A glutamate stood out on one helix of the target, a DUF1330 domain-containing protein, where arginines of the starting nanobody gathered around it. Every structure and binding outcome described here was computed, and none was measured.

Target sequence: MKAYWITRCHVHNADEYAEYVSLAGPAITGHGGKFLVRGGAQVELEGGPYERTVLVEFNSMEEANACYHSVEYKNALAFSENSSNRHVVLVEGVE

Starting nanobody: QVQLVESGGGLVQAGGSLRLSCAASGNIPRIATMGWYRQTPGSQRELVATIVMDRRRGAGNTNYVDSVKGRFTISGDNAKNTVYLQMSSLKPEDTAVYYCNLEQFDKETLGEEEYWGQGTQVTVSS

Here is the predicted structure of the unmutated complex.
Amino acid sequence: MKAYWITRCHVHNADEYAEYVSLAGPAITGHGGKFLVRGGAQVELEGGPYERTVLVEFNSMEEANACYHSVEYKNALAFSENSSNRHVVLVEGVE
Amino acid sequence: QVQLVESGGGLVQAGGSLRLSCAASGNIPRIATMGWYRQTPGSQRELVATIVMDRRRGAGNTNYVDSVKGRFTISGDNAKNTVYLQMSSLKPEDTAVYYCNLEQFDKETLGEEEYWGQGTQVTVSS
Repeated sequence: MKAYWITRCHVHNADEYAEYVSLAGPAITGHGGKFLVRGGAQVELEGGPYERTVLVEFNSMEEANACYHSVEYKNALAFSENSSNRHVVLVEGVE
Repeated sequence: QVQLVESGGGLVQAGGSLRLSCAASGNIPRIATMGWYRQTPGSQRELVATIVMDRRRGAGNTNYVDSVKGRFTISGDNAKNTVYLQMSSLKPEDTAVYYCNLEQFDKETLGEEEYWGQGTQVTVSS
């Protein structure tokens, strides 16, 4: 079953968040993640502001979970904790 | 606008070595992720290696796909805006077009900008 990593993000310190992004991108790609949405233009219909959305596809929930708990991704997280408010979920696809 | 120029590709026998270079020019951000991807005909580009190029903290924080760990080394020179891929113990499976990539987080749009080089062919014969 495919797995999807979904981030809805409000950025309040863009300089620090840029450091998170620079580390998180390679961590995700290196663990088999394929970015389907990566901060593209969006229309917020309800709720917010969560002006940045990321959607990543993994081949399995196990791969997605391993990525999130990896040393590479944990190094990136240090730069998101005080720069943003995020809702991050891993969810199984329809398979 | 950023431009990327790769060099260093070519033909090499299995077990041999090559060093790829990618020079960036234009409006280079303080922090960006640079790296190498490779592609064979009929496939999507796949990650090979990345490095964070930080003008304040220096080049570091490398990442590699498993198939090249221990054989390839990525490095960066902030003074020249250049990244290198040292490829050792080359295998026929490493044959591909190698593309340089630069990704930067746009602080205004909160999205990513990507730039790609034209690619350099690496061919590993048995």

Residues are numbered sequentially along each chain, not by an antibody scheme. The glutamate, target E19, formed salt bridges with binder R30 in CDR1 and R56 and R57 in CDR2, while the like-charged binder D54 lay nearby. Further along the helix, target S22, L23, P26 and T29 met CDR1, CDR2 and the framework. CDR3 reached from the start of the helix to the target's strand residues V11, R38, E51 and R52.

Each variant was built on, and compared with, the best design so far, called the reference.

## Variant 1: R57K

With R57K in CDR2, predicted affinity for the target improved. Both the arginine and the lysine formed a salt bridge with target E19. Lysine carries its charge on a smaller group, but the contacts did not explain the gain. The swap was carried forward.

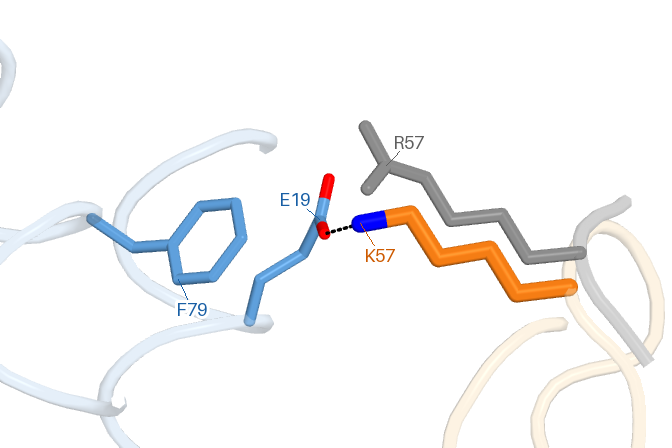
R57K near target E19 and F79, with the old side chain gray, the new one orange and target residues blue. Dashes in these pictures mark polar contacts in a single prediction; the text counts only contacts that most of the models share.

## Variant 2: T33V

When T33V in CDR1 was modeled, the complex was stabilized. Threonine had hydrogen-bonded to the backbone of target S22 and rested against P26. Valine, similar in shape but without the hydroxyl, packed against both. Binder I31 lost contact with S22, and binder T50 with P26. Nonpolar packing beside the proline ring apparently outweighed these losses, and V33 joined the reference.

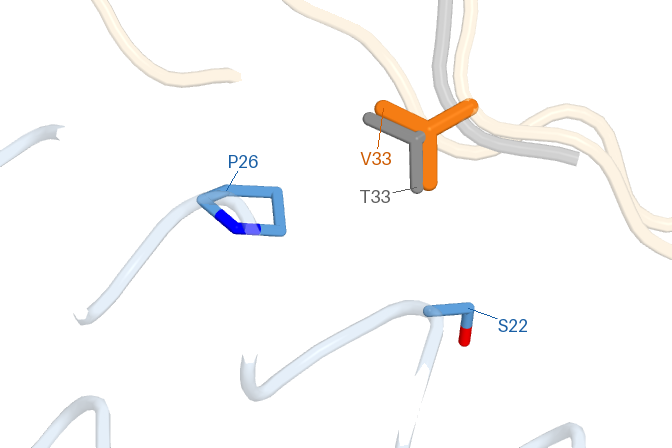
T33V beside target S22 and P26.

## Variant 3: F105S

The model suggested that F105S in CDR3 greatly loosened binding. The phenyl ring had nestled among target Y17, A18, V21 and R52, spanning helix and strand. With serine, no reliable bound arrangement emerged. A small polar side chain probably could not fill this largely hydrophobic hollow, and F105 stayed.

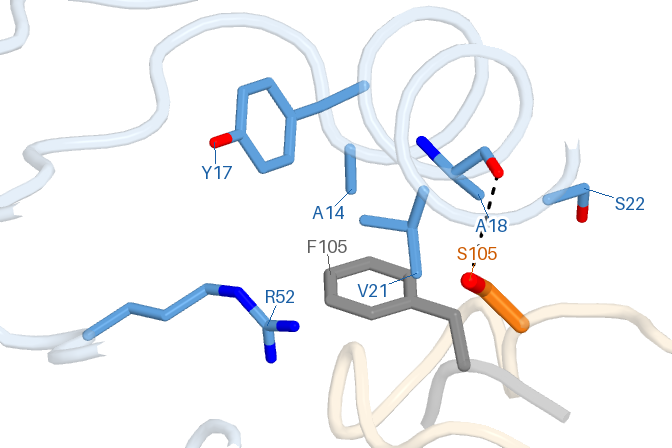
F105S among target Y17, A18, V21 and R52.

## Variant 4: E112D

E112D in CDR3 was evaluated, and the predicted effect on binding was neutral. Glutamate had packed against target V21 and R38 and formed salt bridges with R38 and R52. The shorter aspartate lost V21, kept the rest and added a backbone-to-backbone hydrogen bond with R38. Either acid seemed able to serve these arginines. The reference was unchanged.

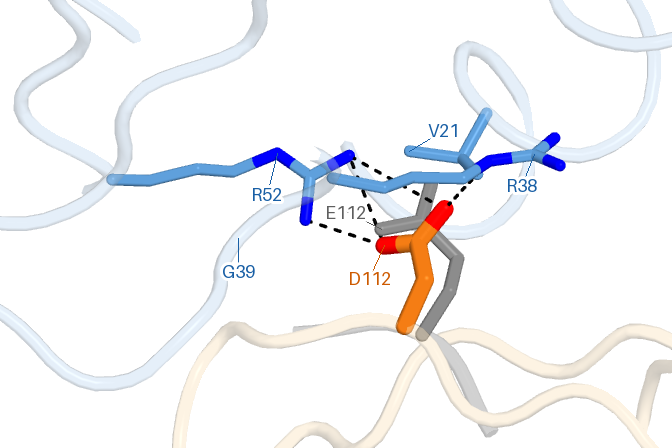
E112D with target V21, R38, G39 and R52.

## Variant 5: I31N/F105L/K107F/L110Q

For I31N/F105L/K107F/L110Q, predicted binding got much worse. In the reference, binder I31 had lain against target E19, F105 had filled its hollow, and K107 had touched A14 and paired with D15. Binder L110 had packed against target V11 and E51. The variant could not be placed with confidence, and no single swap could be blamed. All were discarded.

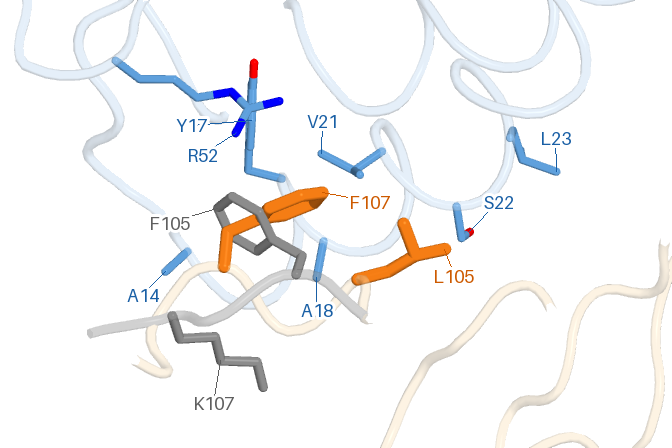
K107F and F105L, laid onto the earlier design's pose, near target A14, Y17, A18, V21 and R52.

## Variant 6: K57N/E103D/F105T/E112A

Once the binder took on K57N/E103D/F105T/E112A, its predicted engagement was severely impaired. The swaps removed the charges facing target E19 and R52, shortened the acid at binder 103 that had paired with target R38, and took away the ring at 105. The model found no convincing pose. Lost charge pairing and lost packing could both have contributed, and the set was dropped.

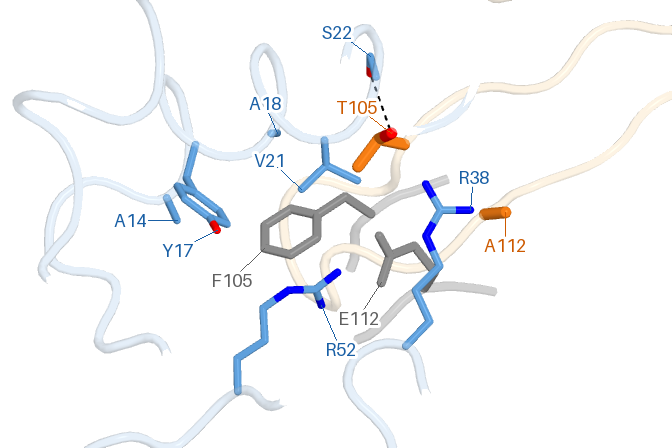
F105T and E112A near target Y17, A18, V21, R38 and R52.

## Variant 7: V33I/K57Y/G111L/E112G

With V33I/K57Y/G111L/E112G, predicted affinity worsened sharply. Bulk was added at binder 33, against target S22 and P26, and at 111, where glycine had only grazed target R38, G39 and R52. The charges at 57 and 112 also disappeared. Although F105 remained, the pose became uncertain, so the ring alone was evidently not enough. None of these swaps was kept.

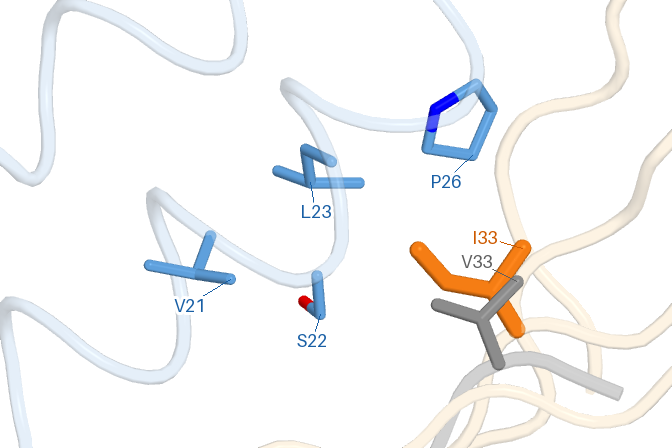
V33I near target V21, S22, L23 and P26.

## Variant 8: K107V/G111R/E112D/E113Y

When K107V/G111R/E112D/E113Y in CDR3 was modeled, the complex was stabilized. Valine at 107 kept contact with target A14 but gave up lysine's packing and salt bridge with D15. Arginine at 111 settled against the loop residue G39, which glycine had merely brushed. Aspartate at 112 lost target V21 but still paired with R38 and R52. Neither residue at 113 touched the target consistently.

E112D alone had been neutral, so the gain may have come from the other swaps or from the combination. The whole set entered the reference.

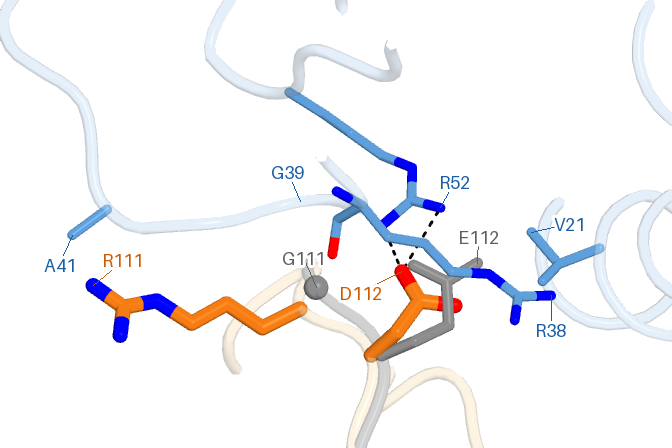
E112D and G111R near target V21, R38, G39, A41 and R52.

## Variant 9: F105T

The modeled complex suggested that F105T loosened binding greatly. Threonine only skimmed target V21 and R52 and lost the ring's contacts with Y17 and A18. As with serine, a short hydroxyl-bearing side chain seemed to leave the hollow unfilled. The swap was rejected.

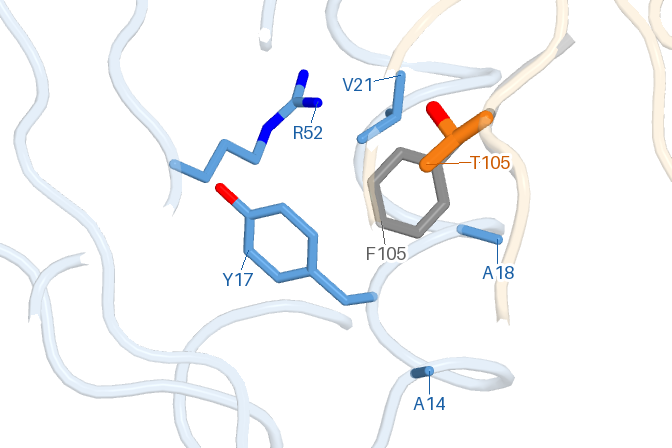
F105T among target Y17, A18, V21 and R52.

## Variant 10: V107L

V107L was evaluated, and the computed verdict on binding was neutral. Valine and leucine each packed against target A14 near the start of the helix. The extra carbon found no new partner, which may explain why it added nothing. V107 stayed.

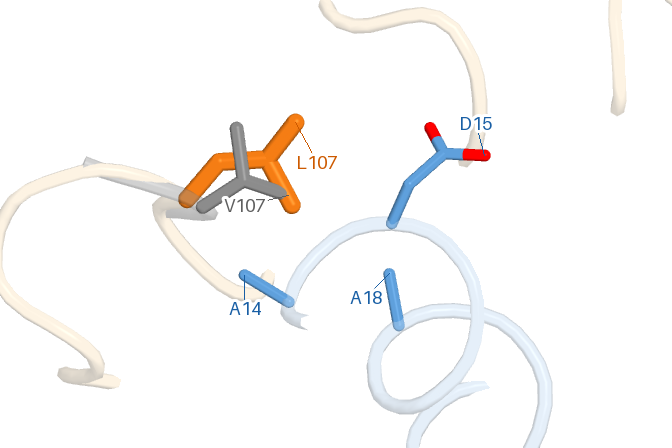
V107L beside target A14, D15 and A18.

## Variant 11: P29G/K57R/T109S/D112I

For P29G/K57R/T109S/D112I, predicted binding got worse. Binder 29 and 109 had no lasting target contact before or after, and arginine at 57 kept the salt bridge with target E19. Isoleucine at 112 packed against V21 and R38 but could not pair with R38 and R52, and binder F105 lost contact with R52. The missing acid was a plausible cause, though not isolated here. The set was discarded.

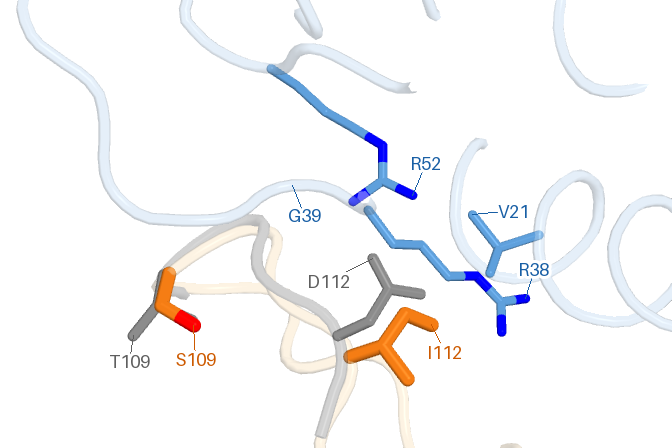
D112I and T109S, shown with target V21, R38, G39 and R52.

## Variant 12: D112W

When the binder took on D112W, its predicted engagement was impaired. Tryptophan still lay against target R38, but the salt bridges with R38 and R52 were gone. This single swap supported the inference that the arginines favored a negative charge over hydrophobic bulk. D112 was retained.

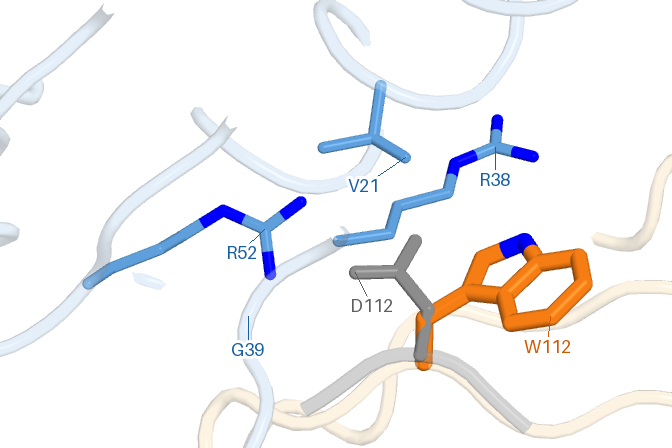
D112W with target V21, R38, G39 and R52.

## Variant 13: R56K

With R56K in CDR2, predicted affinity was maintained. Arginine had formed a salt bridge with target E19, whereas lysine made no persistent target contact. That bridge appeared dispensable, perhaps because binder R30 and K57 also served the glutamate. The reference kept R56.

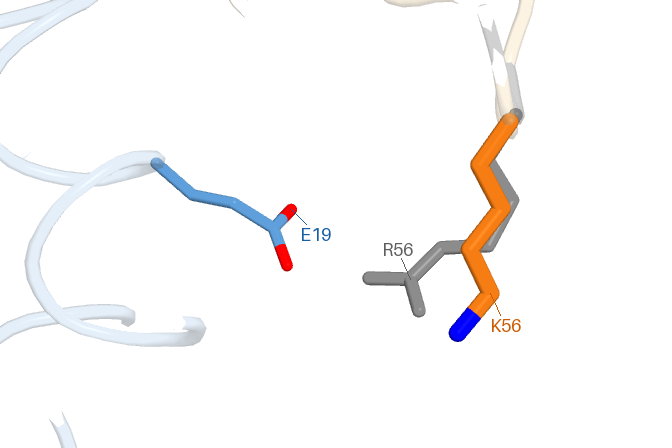
R56K near target E19.

## Variant 14: R111Q

When R111Q was modeled, the complex was essentially unaffected. Glutamine rested against target G39, as arginine had. Glycine offers only backbone to pack against, and this contact seemed to need no positive charge. R111 remained.

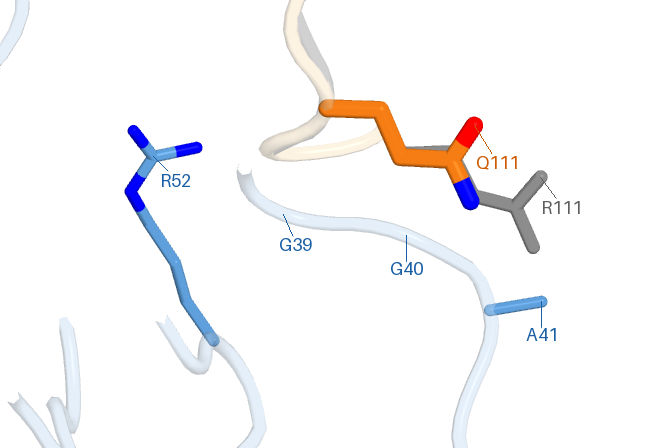
R111Q beside target G39, G40, A41 and R52.

## Variant 15: K57R

The model suggested that K57R did not appreciably change binding. Arginine kept the salt bridge with target E19, while binder R30 lost its own and binder I31 gained contact with target S22. This reversed the first swap without undoing its benefit, so lysine's advantage was probably modest or dependent on the surrounding sequence. K57 stayed.

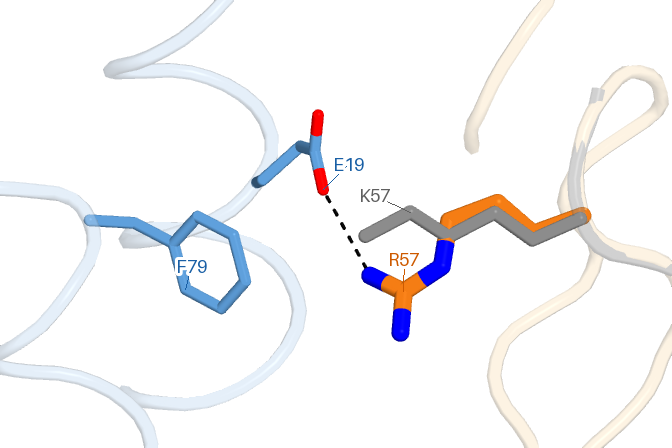
K57R near target E19 and F79.

## Variant 16: V107F

V107F was evaluated, and the predicted effect on binding was unfavorable. The ring extended valine's contact with target A14 to D15 and A18, and binder I31 gained contact with S22. Wider contact thus did not mean a better design. A rigid ring may have suited this spot beside the acidic D15 less well than valine or leucine, but the contacts left the cause unclear. The swap was dropped.

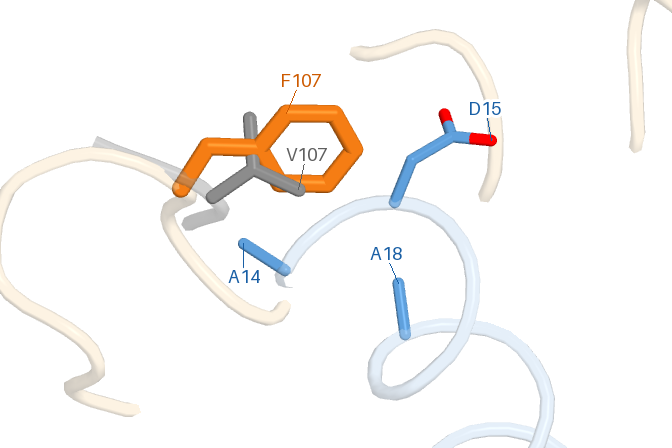
V107F beside target A14, D15 and A18.

## Variant 17: V33A/E103I/F105N/R111Q

For V33A/E103I/F105N/R111Q, predicted binding got far worse. Alanine at 33 still touched target S22 and P26, and glutamine at 111 still touched G39. Isoleucine at 103 replaced the salt bridge with R38 by packing, while asparagine at 105 kept A18 and V21 but lost Y17 and R52. Binder I31, T50 and V52 gained contacts with target S22, P26 and L23, respectively.

Earlier single swaps made the lost ring the leading suspect and R111Q an unlikely one, though the others could have contributed. The reference stood.

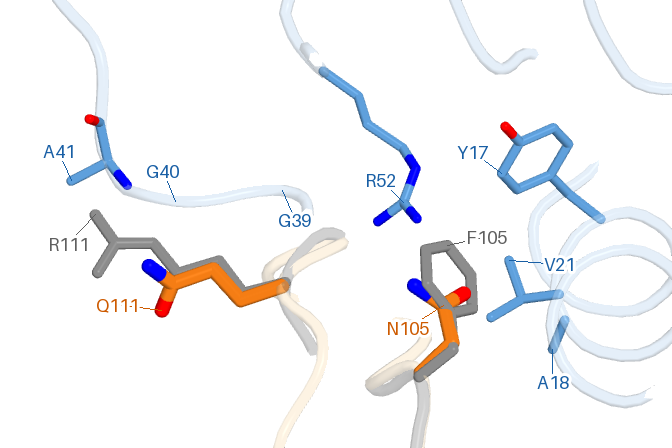
F105N and R111Q near target Y17, A18, V21, G39 and R52.

## Variant 18: V52I

When the binder took on V52I in CDR2, its predicted engagement was preserved. Isoleucine kept valine's contact with target S22 and also reached L23, while binder I31 traded target A18 for S22. There appeared to be room for the added methylene but no net benefit, and V52 stayed.

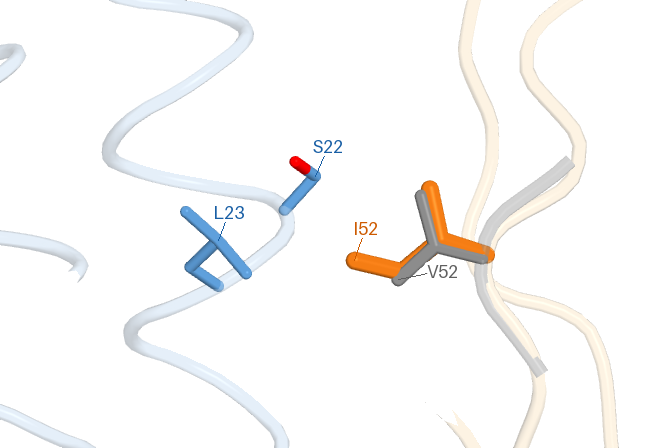
V52I beside target S22 and L23.

## Variant 19: L110D

With L110D in CDR3, predicted affinity worsened greatly. Leucine had packed against target V11 and E51, with its backbone hydrogen-bonded to R52. Aspartate left the model without a trustworthy pose. It probably both removed hydrophobic packing and brought a negative charge close to E51. L110 was retained.

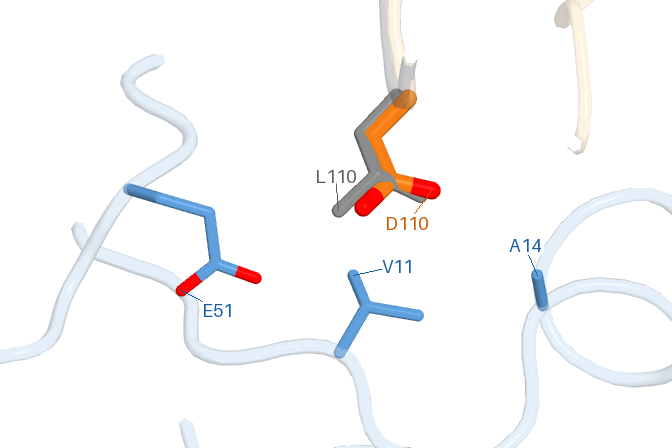
L110D near target V11, A14 and E51.

## The final design

The best design overall was variant 8, carrying T33V/R57K/K107V/G111R/E112D/E113Y relative to the start. It was predicted to bind far better than the starting nanobody, although its modeled interface was only moderately confident.

Final sequence: QVQLVESGGGLVQAGGSLRLSCAASGNIPRIAVMGWYRQTPGSQRELVATIVMDRRKGAGNTNYVDSVKGRFTISGDNAKNTVYLQMSSLKPEDTAVYYCNLEQFDVETLRDYEYWGQGTQVTVSS

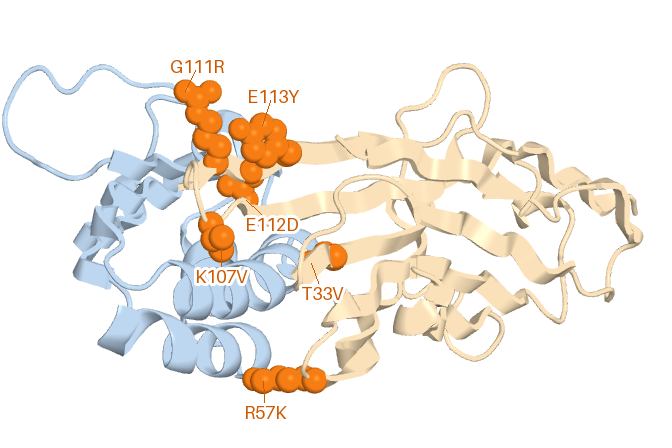
The whole final complex, with the target pale blue, the binder pale orange and side chains that differ from the start as orange spheres.

## What the target favored

The predictions favored an interface carried mainly by CDR3. Binder 105 did best with phenylalanine among target Y17, A18, V21 and R52, and binder 110 with leucine against V11 and E51. At 112, either aspartate or glutamate suited target R38 and R52. Binder E103 also paired with R38, but was never changed alone.

Along the helix, the predictions preferred valine to threonine at binder 33, against target S22 and P26, and a moderate aliphatic side chain at 107, beside A14. Positive charge faced target E19, with lysine or arginine serving at 57, although the salt bridge from 56 was expendable. Binder 52 accepted valine or isoleucine, and 111 accepted arginine or glutamine.

The predictions argued most strongly against small polar residues at 105 and an acid at 110, and also against uncharged bulk at 112 and phenylalanine at 107.